Interviewer: How does a nanobody grip a surface that mixes exposed strand backbone, glutamines, opposing charges and scattered hydrophobic groups? That is the problem at this site on the Activator of Hsp90 ATPase homologue 1/2-like C-terminal domain-containing protein from Bacillaceae.

The target sequence is: MMEKQGSLPEIRKTIIVDAPIEKVWEAVSTSDGIAGWWMPSTFEPILGKEFILHAGPYGDSPCKVTELIPYDRVGFDWGKDWHMSFELQQLAGDRTEFALVIPAGIMRE

The starting nanobody, our first baseline, is: EVQLVESGGGLVQTGDSLRLSCAASGSISDFDSMAWFRQAPGKQRELVARVTSEGATVYADFAKVRFTISRDTAKQTVYLQMSSLRPEDTAVYYCAVRWRGQRYWGQGTQVTVSS

Predicted starting complex, target first:
């Protein structure tokens, strides 16, 4: 039997937003937008850009933008081992599905 | 397990039109959405256009005027009609679908637009 490497299941939390995908995109792709629903940060919508997520009493977390696809997704590394993404899906009418995702992965070190 | 095959790419001149096709292995009426993405060398992959199962669309800014996404449910095929092509449209174009919350990709078809 091959030895199992550590793995984590995907974490996905999905909501429906009563707003068009263009507005939801602004909310997840700017520092002001992200601060309005999540956390303050120095996020910039630039692939590869490093930024700081301000976690209040737990201090600041270094992050790096790893995915930036307008109207589709924003992804970033959070610290050493975590990856998170905001995924958008256009729905009928003026609604948008938003998902906060920590993908399944293999723990290293 | 969705399989997608793109076709219709090639070398064209600035100002030409081209239609890309994406044949799907299943019923496209069952997919949450179908999309075209593109990736040029040295650049990130970017959304070109998406259509939902109910017909709602979104287009990238560069595509809004010149490109049209459409479907043929009888042929299980999604299309990207491209017009007024420019050298900056040169890329590998990928079909993608979302089915039951998961995204599936085709192999890509090369489009090269000469000046």
């Amino acid at each position: 039997m091959m030895e199992k490497q550590g793995s984590l299941p995907e974490i996905r939390k999905t909501i429906i937003v009563d707003a068009p995908i263009e507005k939801v995109w602004e909310a997840v792709s700017t520092s002001d937008g992200i601060a309005g629903w999540w956390m303050p940060s120095t996020f910039e919508p630039i692939l590869g850009k490093e930024f700081i997520l301000h976690a209040g009493p737990y201090g600041d977390s270094p992050c790096k933008v790893t995915e930036l696809i307008p109207y589709d997704r924003v992804g970033f590394d959070w610290g050493k081992d975590w990856h998170m993404s905001f995924e958008l899906q256009q729905l009928a009418g003026d609604r948008t599905e938003f998902a906060l995702v920590i993908p399944a992965g293999i723990m290293r070190e | 397990e969705v399989q997608l095959v793109e076709s219709g790419g090639g070398l064209v001149q600035t100002g030409d039109s081209l239609r890309l096709s994406c044949a799907a292995s299943g019923s496209i009426s069952d997919f949450d959405s179908m999309a075209w993405f593109r990736q040029a060398p040295g650049k990130q992959r970017e959304l070109v256009a998406r259509v939902t199962s109910e017909g709602a669309t979104v287009y990238a800014d560069f595509a809004k005027v010149r490109f049209t996404i459409s479907r043929d449910t009888a042929k299980q095929t999604v299309y990207l009609q491209m017009s007024s092509l420019r050298p900056e449209d040169t890329a590998v174009y990928y079909c993608a679908v979302r089915w039951r919350g998961q995204r599936y990709w085709g192999q890509g078809t090369q489009v090269t637009v000469s000046s």

Designer: It needs to match polar partners while fitting the surface closely. All structures and binding effects here are computed estimates, untested by experiment. Numbering is sequential along each chain and follows no antibody scheme.

Interviewer: The first step is S33Y, in CDR1. Does it outperform the baseline?

Designer: No, it is predicted to underperform by a wide margin. The binder's Ser33 hydrogen-bonds to the target's Gln89. With tyrosine, no reliable bound arrangement emerges, perhaps because the ring needs more room than the site offers.

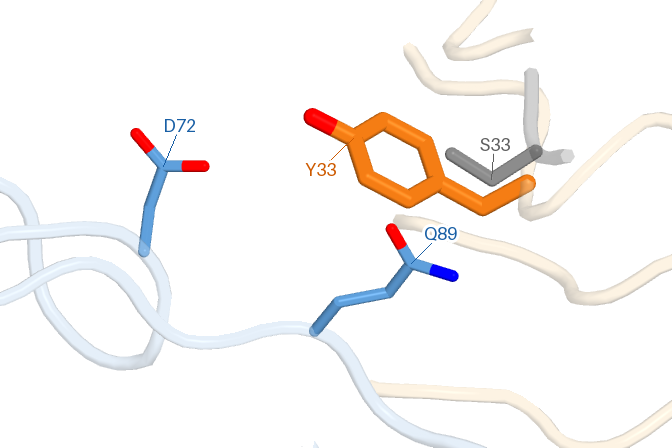
S33Y near the target's Asp72 and Gln89, with the old side chain gray, the new one orange and target residues blue. Here and below, any dashes link polar atoms that lie close in one sampled model; the discussion ignores those that don't recur across predictions.

Interviewer: How does D32R, next door, fare?

Designer: About equally in the predictions, so the baseline stays. The binder's Asp32 has no stable partner, whereas arginine forms a salt bridge with the target's Glu97. But the binder's Arg98 then switches from Glu97 to the target's Glu87. Backbone hydrogen bonds appear with the target's Leu88 and Arg12, while those from binder residues 57 and 58 to its Gln90 disappear. Gains and losses seem to cancel.

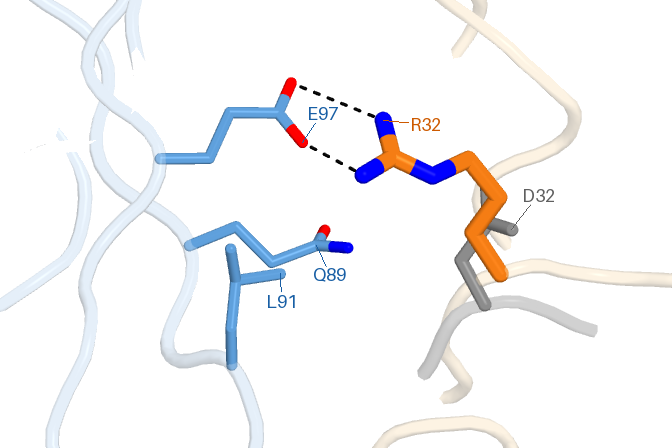
D32R with the target's Gln89, Leu91 and Glu97.

Interviewer: Evaluate T52N, in CDR2: better, worse or equivalent?

Designer: A far better binder, as modeled, and the new baseline. Thr52 rests against the target's Gln90, while asparagine hydrogen-bonds to that residue's backbone. The binder's Arg50 also gains hydrogen bonds to the target's Gln89 and Gln90, although binder residues 57 and 58 lose their backbone bonds to Gln90. An amide suits an exposed strand backbone, and this one may help settle the surrounding network.

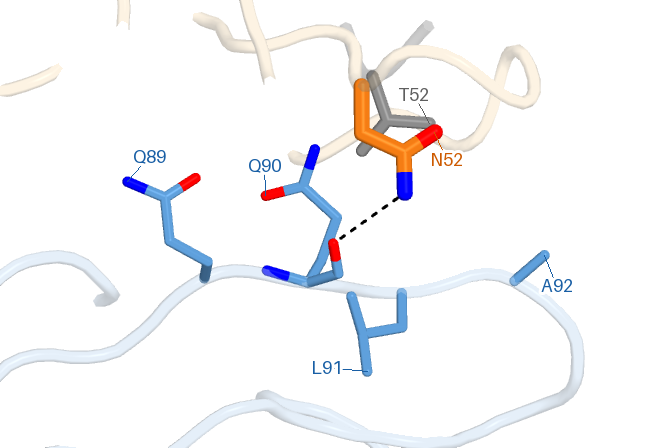
T52N beside the target's Gln89, Gln90, Leu91 and Ala92.

Interviewer: Does A56L, in the same loop, outperform that design?

Designer: Yes, it is predicted to, and it is carried forward. Ala56 offers a backbone hydrogen bond to the target's Gln90. Leucine keeps it and adds packing against the target's Leu91 and Ala92, plausibly burying nonpolar surface that alanine cannot reach. The binder's framework Leu47 also meets the target's Asp72.

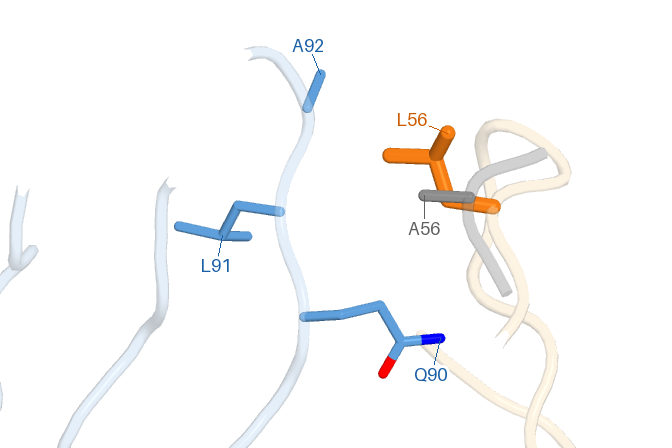
A56L with the target's Gln90, Leu91 and Ala92.

Interviewer: How does D32K fare against this baseline?

Designer: Worse, by prediction, so it is dropped. Lysine pairs with the target's Glu97, which aspartate does not, and the binder's Arg98 again moves to the target's Glu87. That is arginine's trade without its extra hydrogen bonds, which may explain the difference, though the baseline has also changed.

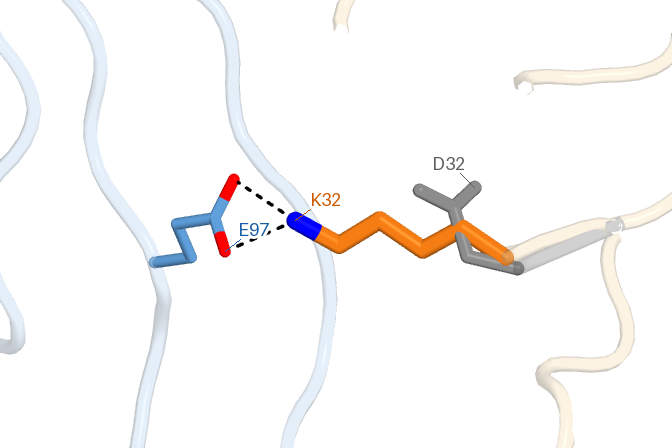
D32K and the target's Glu97.

Interviewer: What is your verdict on L56V?

Designer: A better predicted binder, so valine replaces leucine in the baseline. It preserves the backbone bond to the target's Gln90 and the packing on Leu91 and Ala92, and now lies against Gln90 too. A compact, branched side chain seems to fit this stretch more closely than either alanine or leucine.

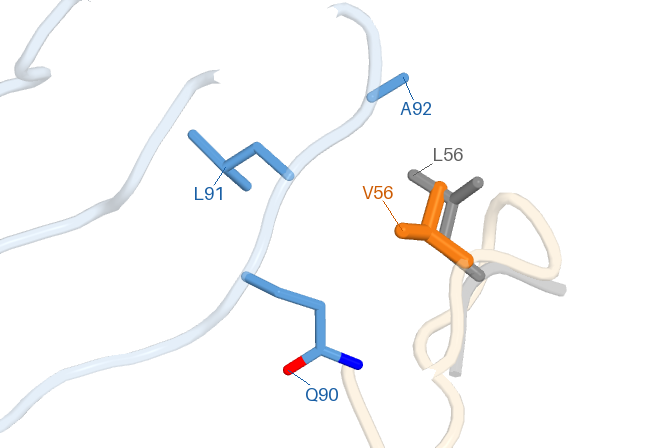
L56V against the target's Gln90, Leu91 and Ala92.

Interviewer: Does Y59F, also in CDR2, outperform it?

Designer: No, they are expected to perform alike, and tyrosine stays. Either ring only grazes the target's Tyr71, so the hydroxyl probably contributes little at the interface.

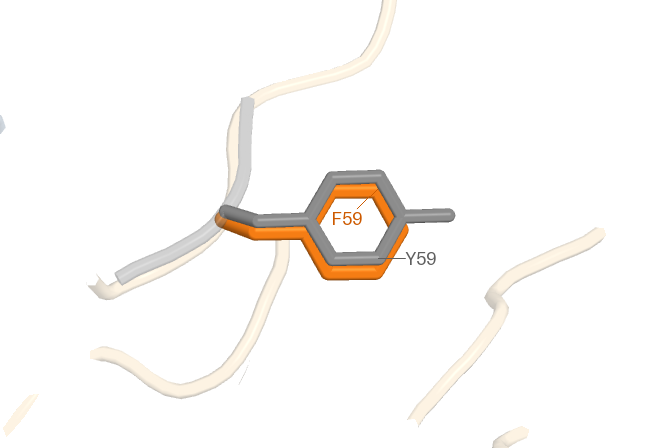
Y59F, with no target residue near enough to be drawn.

Interviewer: How does D32K fare now that Val56 is present?

Designer: Worse again in the model, so Asp32 remains. Lysine takes the target's Glu97, and the binder's Arg98 shifts to Glu87, leaves Gln89 and approaches the target's positively charged Arg73. The binder's Arg50 loses its hydrogen bond to Gln89 as well. The new salt bridge apparently comes at the expense of established contacts.

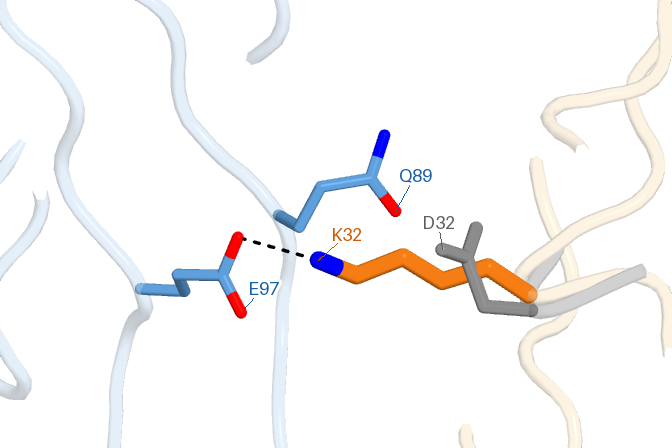
D32K with the target's Gln89 and Glu97.

Interviewer: Evaluate R98W, in CDR3.

Designer: A much worse binder, the prediction says. Arg98 lies against the target's Gln89 and forms a salt bridge with Glu97. Tryptophan leaves the complex without a convincing placement. A rigid, neutral ring cannot supply that charge pairing and may also fit poorly.

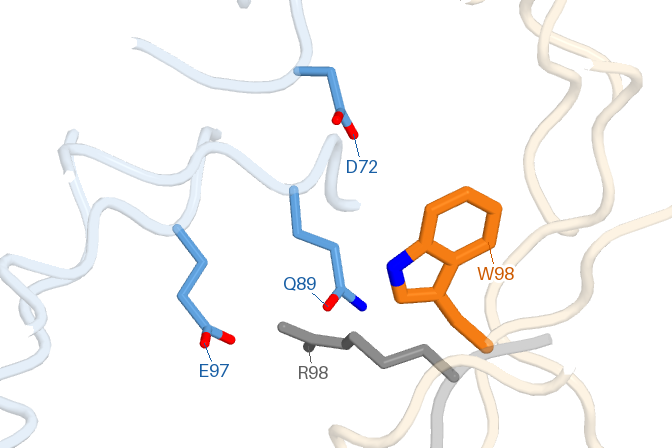
R98W near the target's Asp72, Gln89 and Glu97.

Interviewer: Does R50N, in CDR2, outperform the baseline?

Designer: No, it is predicted to fall far short. Arg50 forms a salt bridge with the target's Asp72 and hydrogen-bonds to Gln89, Gln90 and the backbones of Tyr71 and Leu88. Asparagine holds no lasting contact, presumably lacking both the reach and the charge. The binder's Val56 also loses its backbone bond to Gln90, and new packing of its Val58 on the target's Ile21 does not compensate.

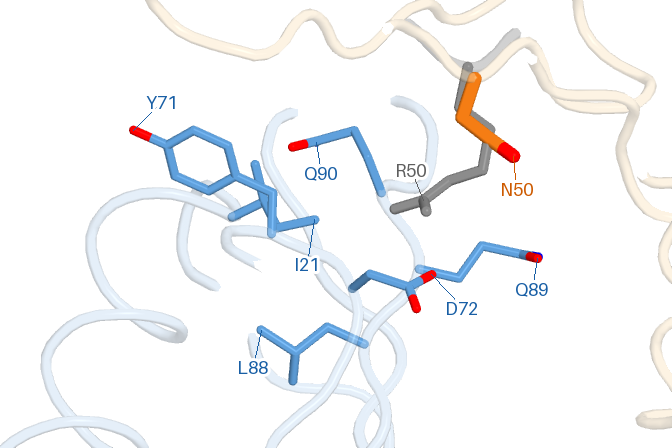
R50N facing the target's Ile21, Tyr71, Asp72, Leu88, Gln89 and Gln90.

Interviewer: How does S33G fare?

Designer: Far worse, as computed. Glycine gives up serine's hydrogen bond and hardly reaches the target's Gln89, while the binder's Arg50 loses its backbone bond to Gln90. Since both enlarging and removing this side chain hurt, a small, well-placed hydroxyl seems to matter.

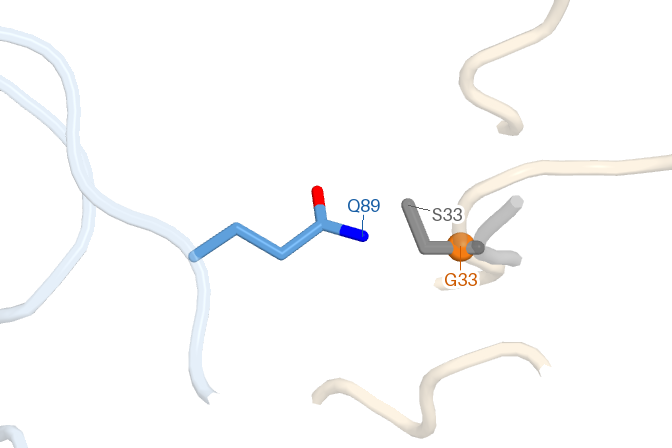
S33G beside the target's Gln89.

Interviewer: Is V58F, in CDR2, better, worse or equivalent?

Designer: Much worse in the prediction. Val58 sits against the target's Tyr71 and Gln90. Phenylalanine keeps both and reaches Ile21, and elsewhere the binder picks up the target's Ile69 and Glu10. However, the binder's Arg50 loses hydrogen bonds to Gln89 and Gln90, and its Gln44 loses one to the backbone of the target's Leu68. The larger ring may nudge the nanobody out of position.

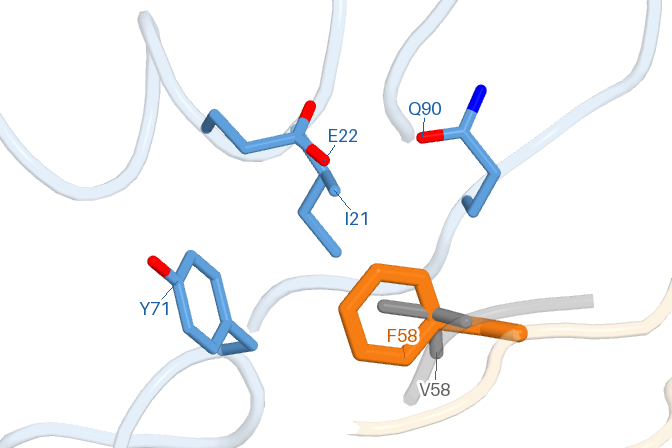
V58F with the target's Ile21, Glu22, Tyr71 and Gln90.

Interviewer: Does E54D, in that same loop, outperform the baseline?

Designer: No, their predicted binding is similar, so glutamate stays. Both acids merely brush the target's Ala92, which suggests their length matters little. The binder's Val58 gains contact with the target's Ile21, without evident benefit.

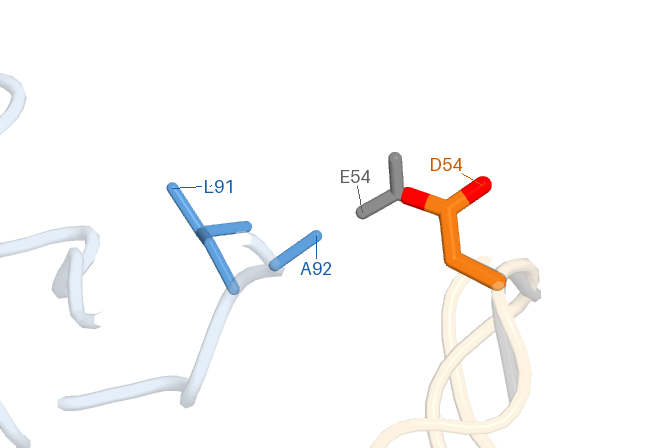
E54D near the target's Leu91 and Ala92.

Interviewer: How does S33L fare?

Designer: It is expected to fare far worse, with no dependable binding position. Leucine cannot reproduce serine's hydrogen bond to the target's Gln89. Tyrosine, glycine and leucine together suggest that this spot needs both small size and polarity.

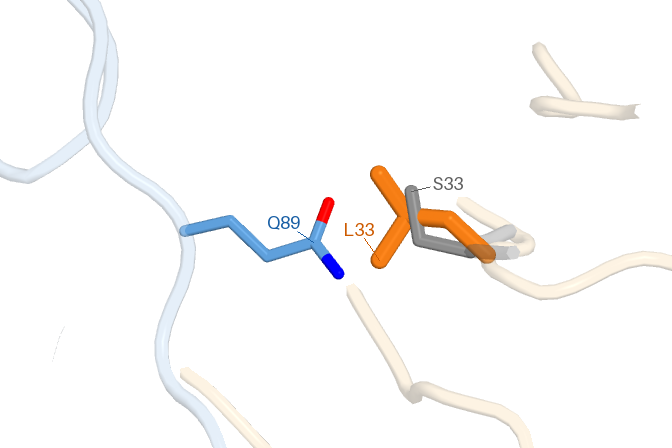
S33L and the target's Gln89.

Interviewer: What is the verdict on R103Y, in CDR3?

Designer: A far worse predicted binder. Arg103 forms a salt bridge with the target's Asp72, despite lying near its like-charged Arg73. Tyrosine removes that repulsion, packs on both and hydrogen-bonds to Asp72. But the binder's framework slips: Phe37 moves from Asp72 to the target's Ile69, Gln44 loses Leu68, and Leu47 loses Tyr71. New contacts with the target's Gln89 and Glu22 do not make up for it. The salt bridge probably helps anchor this side of the interface.

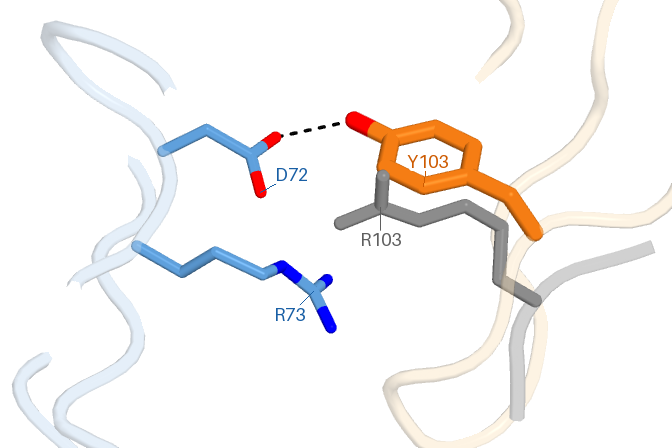
R103Y with the target's Asp72 and Arg73.

Interviewer: Does R50L outperform the baseline?

Designer: No, it is modeled as far weaker, with no trustworthy complex. Leucine can supply neither arginine's salt bridge to the target's Asp72 nor its side-chain hydrogen bonds. As with asparagine, the likely problem is losing a long, charged group that links separate parts of the site.

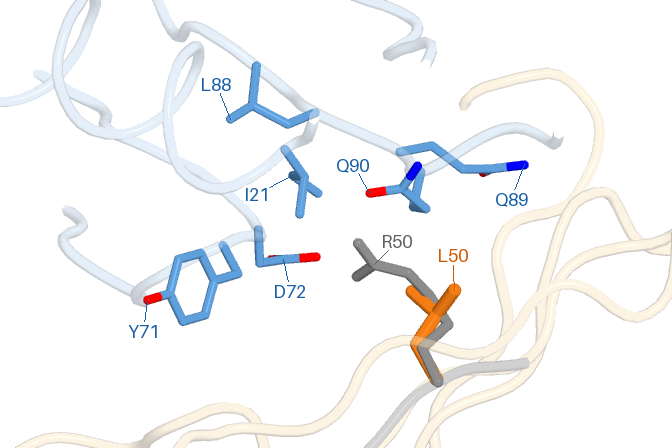
R50L facing the target's Ile21, Tyr71, Asp72, Leu88, Gln89 and Gln90.

Interviewer: Which design comes out best overall?

Designer: The one carrying T52N and A56V, the latter reached by way of leucine. It is predicted to bind far better than the start, with a confidently modeled interface.

Its sequence is: EVQLVESGGGLVQTGDSLRLSCAASGSISDFDSMAWFRQAPGKQRELVARVNSEGVTVYADFAKVRFTISRDTAKQTVYLQMSSLRPEDTAVYYCAVRWRGQRYWGQGTQVTVSS

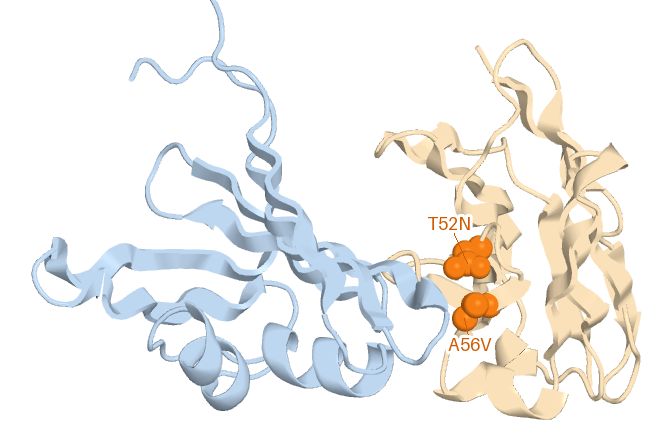
The final complex, with the target pale blue, the binder pale orange and the side chains that differ from the start as orange spheres.

Interviewer: So what does this target want from a binder?

Designer: The predictions favor a close polar fit to the target's Leu88 to Ala92 stretch, anchored by charge at its Asp72 and Glu97. On the binder, that means Arg50 linking Asp72 to the strand, Arg103 also pairing with Asp72, and Arg98 with Glu97. They favor a small hydroxyl at 33 for Gln89, an amide at 52 for the Gln90 backbone, and compact valines at 56 and 58. The binder's Phe37, Gln44, Leu47 and Asp61 add framework contacts, though no swap tests them directly. Positions 54 and 59 tolerate the conservative changes tried.

The predictions argue against neutral replacements for those arginines, bulk at 33 or 58, glycine at 33, and a positive charge at 32, which competes for Glu97 and is at best an even trade. An added contact tends to pay off only when the network around the target's Asp72, Gln89 and Gln90 holds.